Biochemist: The target is the bacterial divalent-cation tolerance protein CutA: MILVATTTPDRATADAIAAALVEQRLAACVQISGPITSVYRWEGAVETGQEWLCTAKTTAERWLEVERLVTELHPYETPELIATPITHASPVYAEWLREQVAESAGRSR

The starting binder is an antibody Fv, with heavy and light chains each numbered sequentially: VH: EVQLVESGGGLVQPGGSLRLSCAASGFTISLDWMHWVRQAPGKGLEWVAATRPGSGTTTYADSVKGRFTISADTSKNTAYLQMNSLRAEDTAVYYCARSIASHIHSLHYWGQGTLVTVSS VL: DIQMTQSPSSLSASVGDRVTITCRASQSSRYKVAWYQQKPGKAPKLLIYSTSRLQSGVPSRFSGSRSGTDFTLTISSLQPEDFATYYCQQNGFPLTFGQGTKVEIK

This is the structural model for those sequences.
């Protein structure tokens, strides 16, 4: 399981990315945090700006599809789009997460 | 075939109100972004507002914020622009446009436009 | 908000000429750009999205590029049907367009 982070220049873009990821079953959930202050270097200058942070929970198997979708939806040429491993998750949450991003509707045991 | 058909334009006095409609066919508006873009006679394009009907998210240009309201009725597959407190500078052809998921913030499909004239 | 300053405002060229239209962002910009063609009495038509990607059905003589804050639309060999006004648009909300470039064929 992975946590995927991206930052957007406005709340409407964050909302669009989050909705698309959940609706297409590429993420189980996405939290939107913000506004946040971002400090970065761009084209030779240090800039400070306001952004919104999306944190999506999904599986490693979905990474390439998540990367493609977020890159297409993102207004930036070079957006922040990174993944970190989820090293521990409660068993009930982990099962729910995997079911949300599975391609088949419903699972029987 | 994707089609967008605007209606509801006309002549209105300053301070008046008007509601524009954008009837969509060939796709479901709840899945995409719907935009309004206007063009004053002999002038360039100006973005006005956008909504994602599935999420209810809306965003507006500063020049219309507080006066215009974008909305959608997914059961009618139709987007709307409610324009209140109209001013002479709102005179323009109003286009409805669609952004698809693979082309977000790029306006792939456009309607024919509807003319709004604000004049005494 | 990012303003897009488009140049030239108009130009005349002959069939077969290479035409270049530039949009400059008002500040260092992280946003992608789209390009539109508009003929008189018609709605705009998307040519280029994501700065350099050609829209389906658009002739390959059209191309888009970026250098810093400068975005460029190029028509490699101007055709009679390319007589139109061209607009750039930056992708951040609020969306903003350049003021347009009218291309006239001699």
């Amino acid at each position: 399981m992975i946590l995927v982070a991206t930052t957007t220049p406005d709340r409407a873009t964050a909302d669009a990315i989050a909705a698309a990821l959940v609706e297409q079953r590429l993420a189980a959930c996405v939290q939107i945090s913000g506004p946040i202050t971002s400090v970065y270097r761009w084209e030779g200058a240090v800039e400070t700006g306001q952004e919104w942070l999306c944190t999506a929970k999904t599986t490693a198997e979905r990474w390439l599809e998540v990367e493609r979708l977020v890159t297409e939806l993102h207004p930036y040429e070079t957006p922040e789009l990174i993944a970190t491993p989820i090293t521990h998750a409660s068993p009930v949450y982990a099962e729910w997460l995997r079911e949300q991003v599975a391609e088949s509707a419903g699972r029987s045991r | 075939e994707v089609q967008l058909v605007e209606s509801g334009g006309g002549l209105v006095q300053p301070g008046g109100s008007l509601r524009l409609s954008c009837a969509a066919s060939g796709f479901t508006i709840s899945l995409d972004w719907m935009h309004w873009v206007r063009q004053a006679p002999g002038k360039g394009l100006e973005w006005v507002a956008a909504t994602r009907p599935g999420s209810g998210t809306t965003t507006y240009a500063d020049s219309v914020k507080g006066r215009f309201t974008i909305s959608a009725d997914t059961s009618k597959n139709t987007a709307y622009l409610q324009m209140n407190s109209l001013r002479a500078e709102d005179t323009a052809v109003y286009y409805c446009a669609r952004s698809i998921a693979s082309h977000i913030h790029s306006l792939h499909y456009w309607g024919q436009g509807t003319l709004v004239t604000v004049s005494s | 908000d990012i303003q897009m300053t488009q140049s030239p405002s108009s130009l005349s060229a002959s069939v077969g000429d290479r035409v270049t239209i530039t949009c400059r962002a008002s500040q260092s910009s992280r946003y992608k750009v789209a390009w539109y063609q508009q003929k008189p009495g018609k709605a705009p038509k998307l040519l280029i999205y994501s700065t350099s990607r050609l829209q389906s059905g658009v002739p390959s003589r059209f191309s888009g590029s970026r250098s810093g804050t400068d975005f460029t639309l190029t028509i490699s060999s101007l055709q009679p049907e390319d007589f139109a006004t061209y607009y750039c648009q930056q992708n951040g909300f609020p969306l903003t367009f350049g003021q347009g470039t009218k291309v006239e064929i001699k």

Where does it sit?

Structural biologist: The heavy chain faces the target's helices around A16, E23 and L73. The light chain covers the target's H74 to E77 loop and the strands carrying Y40, W42 and E51. All structures and shifts in binding here are computed, not measured.

Biochemist: Take heavy S102->R, heavy I104->S and light T51->S. The old residues respectively graze target E72, pack against L73 and hydrogen-bond to E77.

Structural biologist: That variant is predicted to bind far worse, and has no reliable pose. Losing the hydrophobic contact at heavy 104 may contribute, but the changes can't be separated.

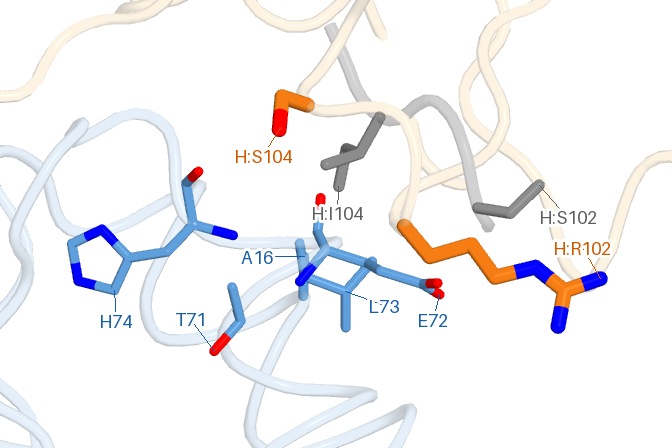
Heavy I104->S and S102->R overlaid on the parent pose near target E72 and L73, with old side chains gray, new ones orange and target residues blue. The close-ups each come from a single predicted structure, whose polar contacts are dashed; a bond that most other predictions lack is treated as absent in the text.

Biochemist: What about heavy R52->H, heavy I104->F and light S29->I? R52 forms a salt bridge with target E23, I104 meets L73, and S29 brushes W42.

Structural biologist: A predicted loss, again with an uncertain pose. Phenylalanine keeps heavy 104 hydrophobic but might be too bulky.

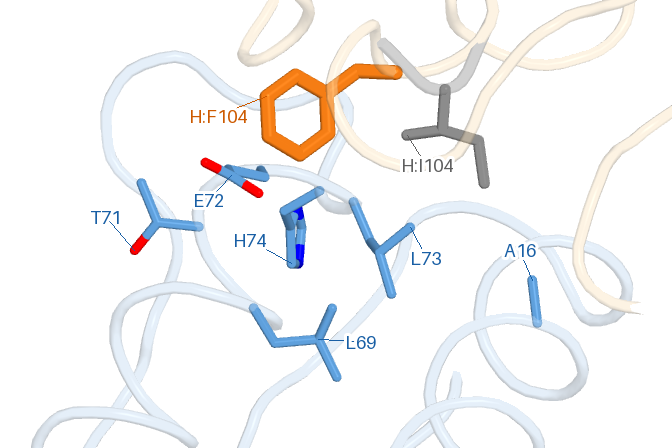
Heavy I104->F overlaid on the parent pose near target A16 and L73.

Biochemist: And heavy I104->L, at that same contact, with light G92->S, where glycine just reaches target P75?

Structural biologist: It comes out far behind in the prediction, without a dependable pose. Either isoleucine's branching or glycine's flexibility could matter.

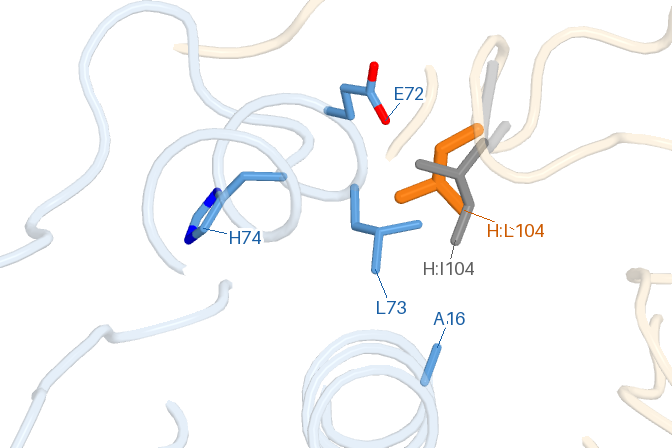
Heavy I104->L near target A16 and L73.

Biochemist: Consider heavy R52->Y, heavy A101->S and light S29->I. R52 pairs with target E23, while A101 skims L73 and S29 skims W42.

Structural biologist: This is predicted to bind better and becomes the parent sequence. Heavy Y52 trades the salt bridge for packing on target A16, heavy S101 grazes E72 and L73, and light I29 makes a backbone hydrogen bond to W42. A ring plausibly suits the alanine-rich helix face, though no change is isolated.

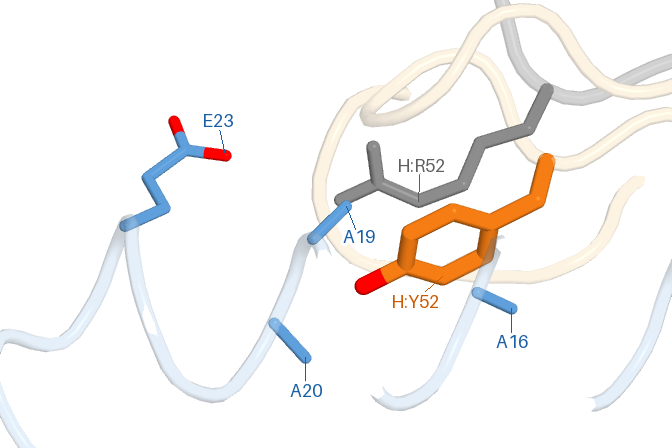
Heavy R52->Y beside target A16, A19 and E23.

Biochemist: How about light Y31->R, K32->R and T51->S? Y31 rests on target P9, P75 and Y76. K32 lies along P75 to E77, hydrogen-bonding to the backbone of H74 and P75, and T51 bonds to E77.

Structural biologist: Inferior by the score. Light R32 still bonds to the loop's backbone, but R31 and S51 make only glancing contacts. The target's prolines probably prefer an aromatic partner.

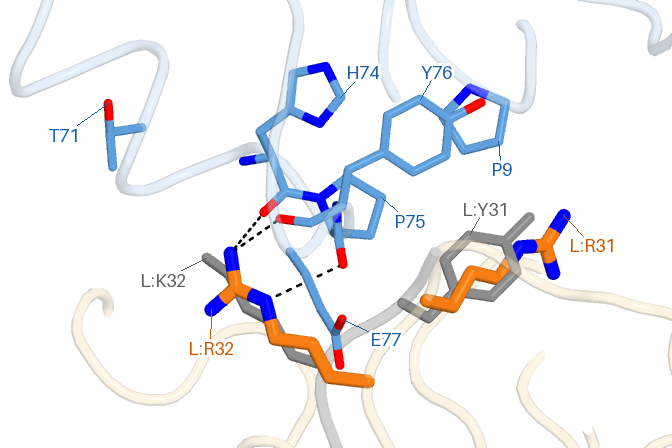
Light K32->R and Y31->R near target P9 and H74 to E77.

Biochemist: Light S28 hydrogen-bonds to target E47, and I29's backbone to W42. What do S28->R and I29->E do?

Structural biologist: They bring a large predicted loss and no trustworthy pose. The glutamate may be repelled by target E43 and E47, or the arginine may not fit.

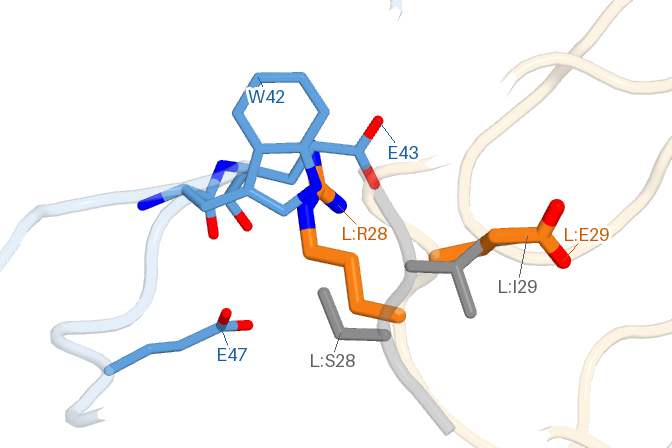
Light S28->R and I29->E overlaid on the parent pose near target W42, E43 and E47.

Biochemist: Now heavy G54->S and H108->F. G54 grazes target A19, and H108 has no lasting contact.

Structural biologist: The pair is predicted to be beneficial and joins the parent sequence. Heavy S54 lightly touches target A19 and E23, while F108 makes no steady contact. Such small differences don't explain the gain.

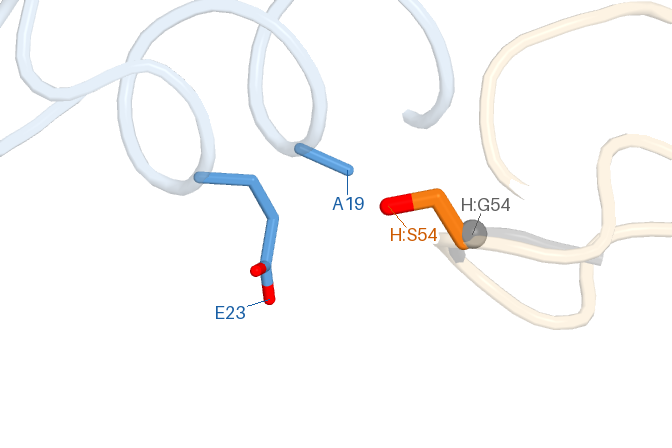
Heavy G54->S beside target A19 and E23.

Biochemist: Then heavy L31->Y, light I29->S and light N91->A? L31 brushes target Q24, I29 has its backbone bond to W42, and N91 brushes P75.

Structural biologist: They come out ahead in the prediction, so all carry forward. Light S29 hydrogen-bonds to target W42 and light A91 settles against P75, though heavy Y31 finds no steady partner. Heavy Y52 leaves target A16 and bonds to E23, and heavy H105 bonds to T13. Smaller light-chain residues may let the Fv seat differently.

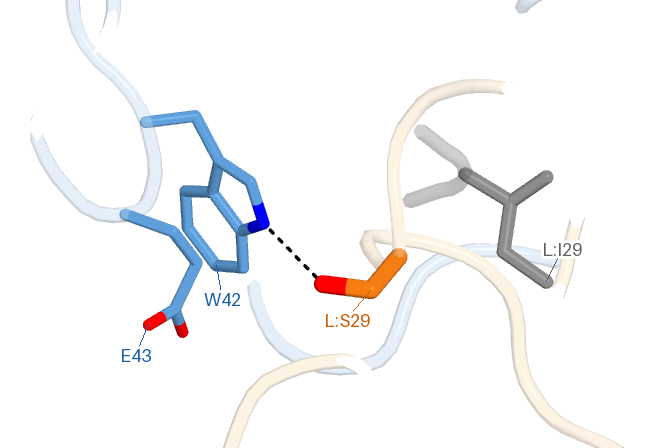
Light I29->S near target W42 and E43.

Biochemist: Suppose light R30->Y and K32->Y. R30 lies against target Y40, W42 and Y76 and forms a salt bridge with E51. K32 bonds to the backbone of T71, H74 and P75.

Structural biologist: That is strongly deleterious in the prediction. The tyrosines keep the packing and backbone pairing, and light Y30 bonds to target Y40, but the links to E51, T71 and H74 vanish. Positive charge probably matters on this acidic surface.

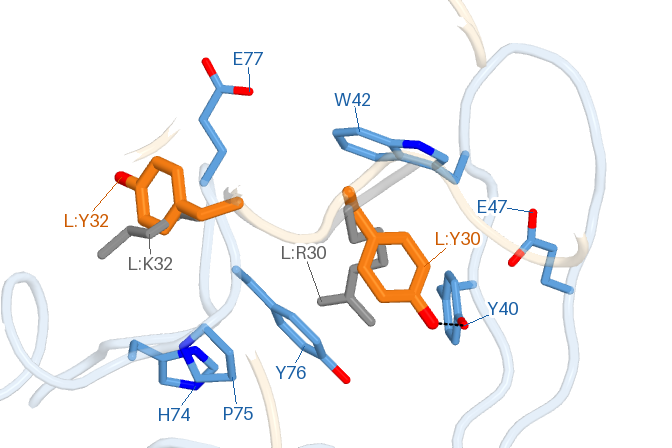
Light R30->Y and K32->Y among target Y40, W42 and H74 to E77.

Biochemist: What of heavy S54->A, light Y31->F and light G92->S? S54 skims target E23, Y31 covers P9 and Y76, and G92 skims D10 and P75.

Structural biologist: It is predicted to bind worse. Heavy A54 loses touch, and light F31 and S92 both press on target P75. Light A91 loses that proline and light F93 its backbone bond to D10, so the serine may crowd its own loop.

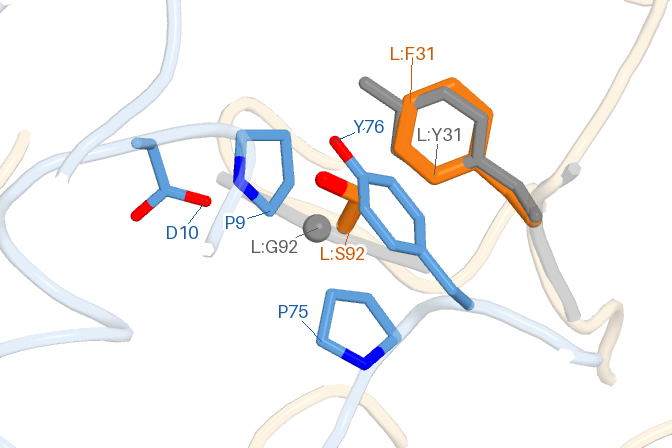
Light Y31->F and G92->S near target P9, D10, P75 and Y76.

Biochemist: And light S28->T with K32->Y? The serine bonds to target E47, the lysine to the backbone around H74.

Structural biologist: Far inferior by the score, with no settled pose. Light K32->Y recurs from an earlier large predicted loss, which casts suspicion on it without clearing the threonine.

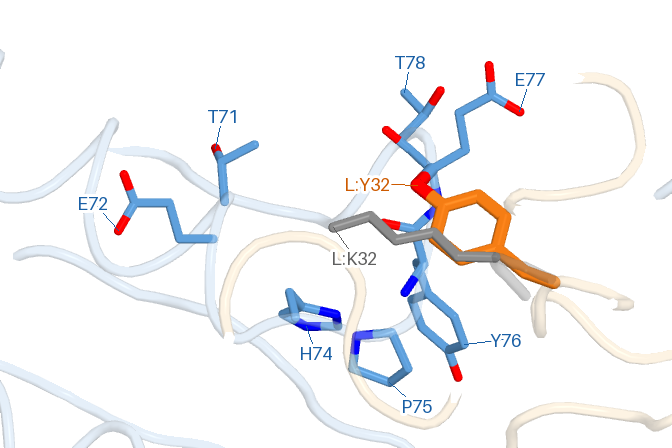
Light K32->Y near target T71 and H74 to E77.

Biochemist: Take heavy S102->Q and light T51->R. S102 sits against target E72, and T51 bonds to E77.

Structural biologist: Predicted to be neutral, so the parent sequence stays. Heavy Q102 keeps target E72 and adds a backbone bond to L73, while light R51 and R66 form salt bridges with E77. The cost of desolvating and ordering long side chains may cancel the benefit.

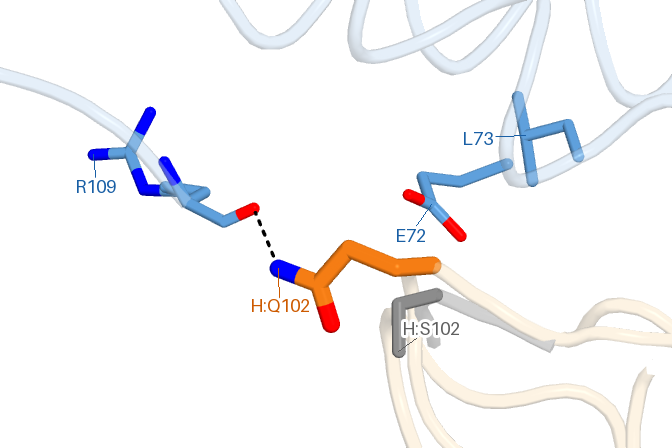
Heavy S102->Q near target E72, L73 and R109.

Biochemist: How do light S29->V, R30->Y and T51->S fare? S29 bonds to target W42, R30 pairs with E51 beside the aromatics, and T51 bonds to E77.

Structural biologist: They are predicted to bind much worse, and the pose is unreliable. Disturbing several polar contacts together is a plausible cause.

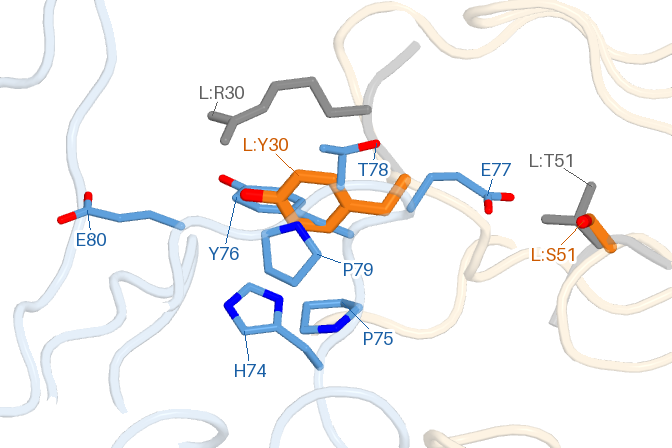
Light R30->Y and T51->S overlaid on the parent pose near target H74 to E80.

Biochemist: What about heavy S55->T and H103->F? S55 has no steady partner, and H103 just reaches target E72.

Structural biologist: A predicted gain, and both enter the parent sequence. Heavy T55 grazes target A19 and E23, F103 packs against E72, and neighboring S102 now bonds to E72 and the L73 backbone. The ring may brace CDR-H3 by lying on the glutamate's aliphatic stem.

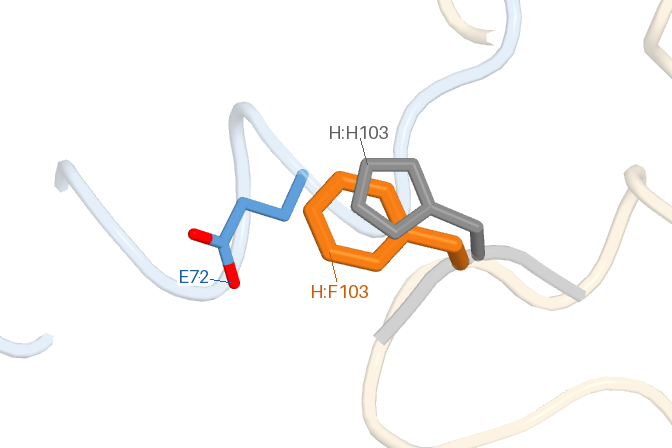
Heavy H103->F beside target E72.

Biochemist: Consider heavy S101->G, light S29->L and light F93->Y. S101 lacks steady contact, S29 bonds to target W42, and F93 covers D10 and A12, with a backbone bond to D10.

Structural biologist: The variant falls far behind in the prediction. Light L29 only brushes target W42, and light Y93 keeps the backbone bond but stops packing on D10. Heavy G101 still makes no steady contact but may loosen CDR-H3, where H105 loses its packing on target T13.

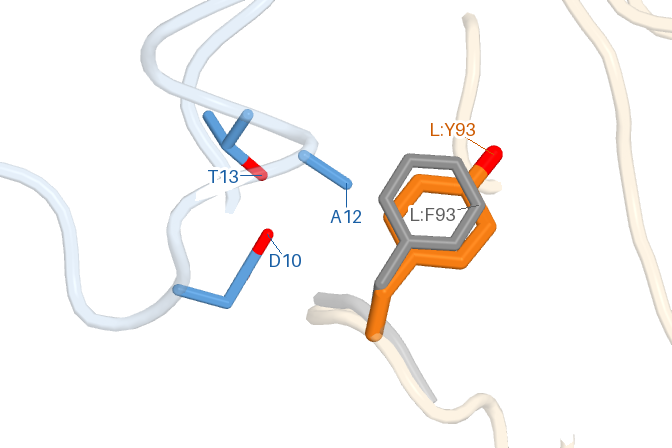
Light F93->Y near target D10, A12 and T13.

Biochemist: And heavy T28->I, Y52->W and F103->H? T28 has no regular contact, Y52 lies on target A19 and bonds to E23, and F103 rests on E72.

Structural biologist: These are predicted to be deleterious. Heavy I28 gains no contact, and H103 only skims target E72. Heavy W52 covers A16 and A19, but the bonds to E23 from heavy 52 and 54 disappear. Losing those bonds and the phenylalanine's packing probably costs.

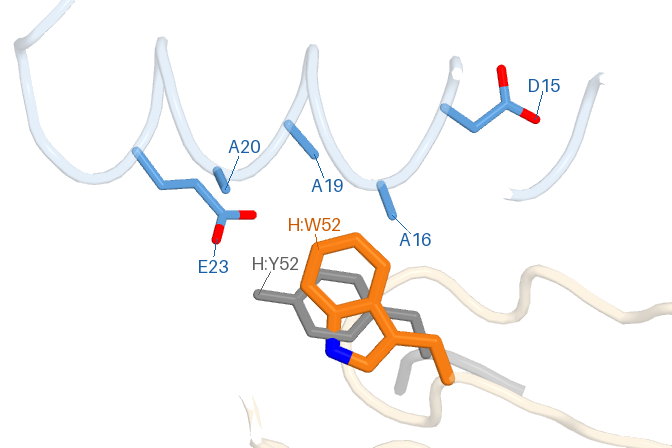
Heavy Y52->W along target D15, A16, A19 and E23.

Biochemist: Which design is best overall?

Structural biologist: The one with heavy L31->Y, R52->Y, G54->S, S55->T, A101->S, H103->F and H108->F, plus light N91->A. It has a confident pose and is predicted to bind far better than the start: VH: EVQLVESGGGLVQPGGSLRLSCAASGFTISYDWMHWVRQAPGKGLEWVAATYPSTGTTTYADSVKGRFTISADTSKNTAYLQMNSLRAEDTAVYYCARSISSFIHSLFYWGQGTLVTVSS VL: DIQMTQSPSSLSASVGDRVTITCRASQSSRYKVAWYQQKPGKAPKLLIYSTSRLQSGVPSRFSGSRSGTDFTLTISSLQPEDFATYYCQQAGFPLTFGQGTKVEIK

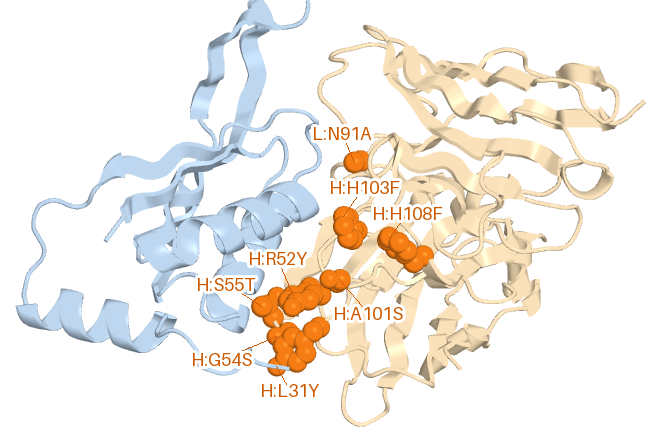
The final complex, with the target pale blue, the binder pale orange and side chains that differ from the start as orange spheres.

Biochemist: So what does this target want?

Structural biologist: On the light chain, the predictions favor R30 between the target's aromatics and E51, K32 reaching the backbone around H74, and Y31 against P9 and P75. They favor small residues at light 29, 91 and 92, T51 at target E77, and F93 over D10 and A12.

On the heavy chain, they favor hydroxyls from Y52 and S54 at target E23, F103 on E72, I104 on L73, and H105 bonding to T13.

They argue against tyrosine at light 30 or 32, serine at light 51 or 92, and replacing heavy I104, and an added salt bridge need not help. Since every variant combines changes, each of these preferences remains an inference.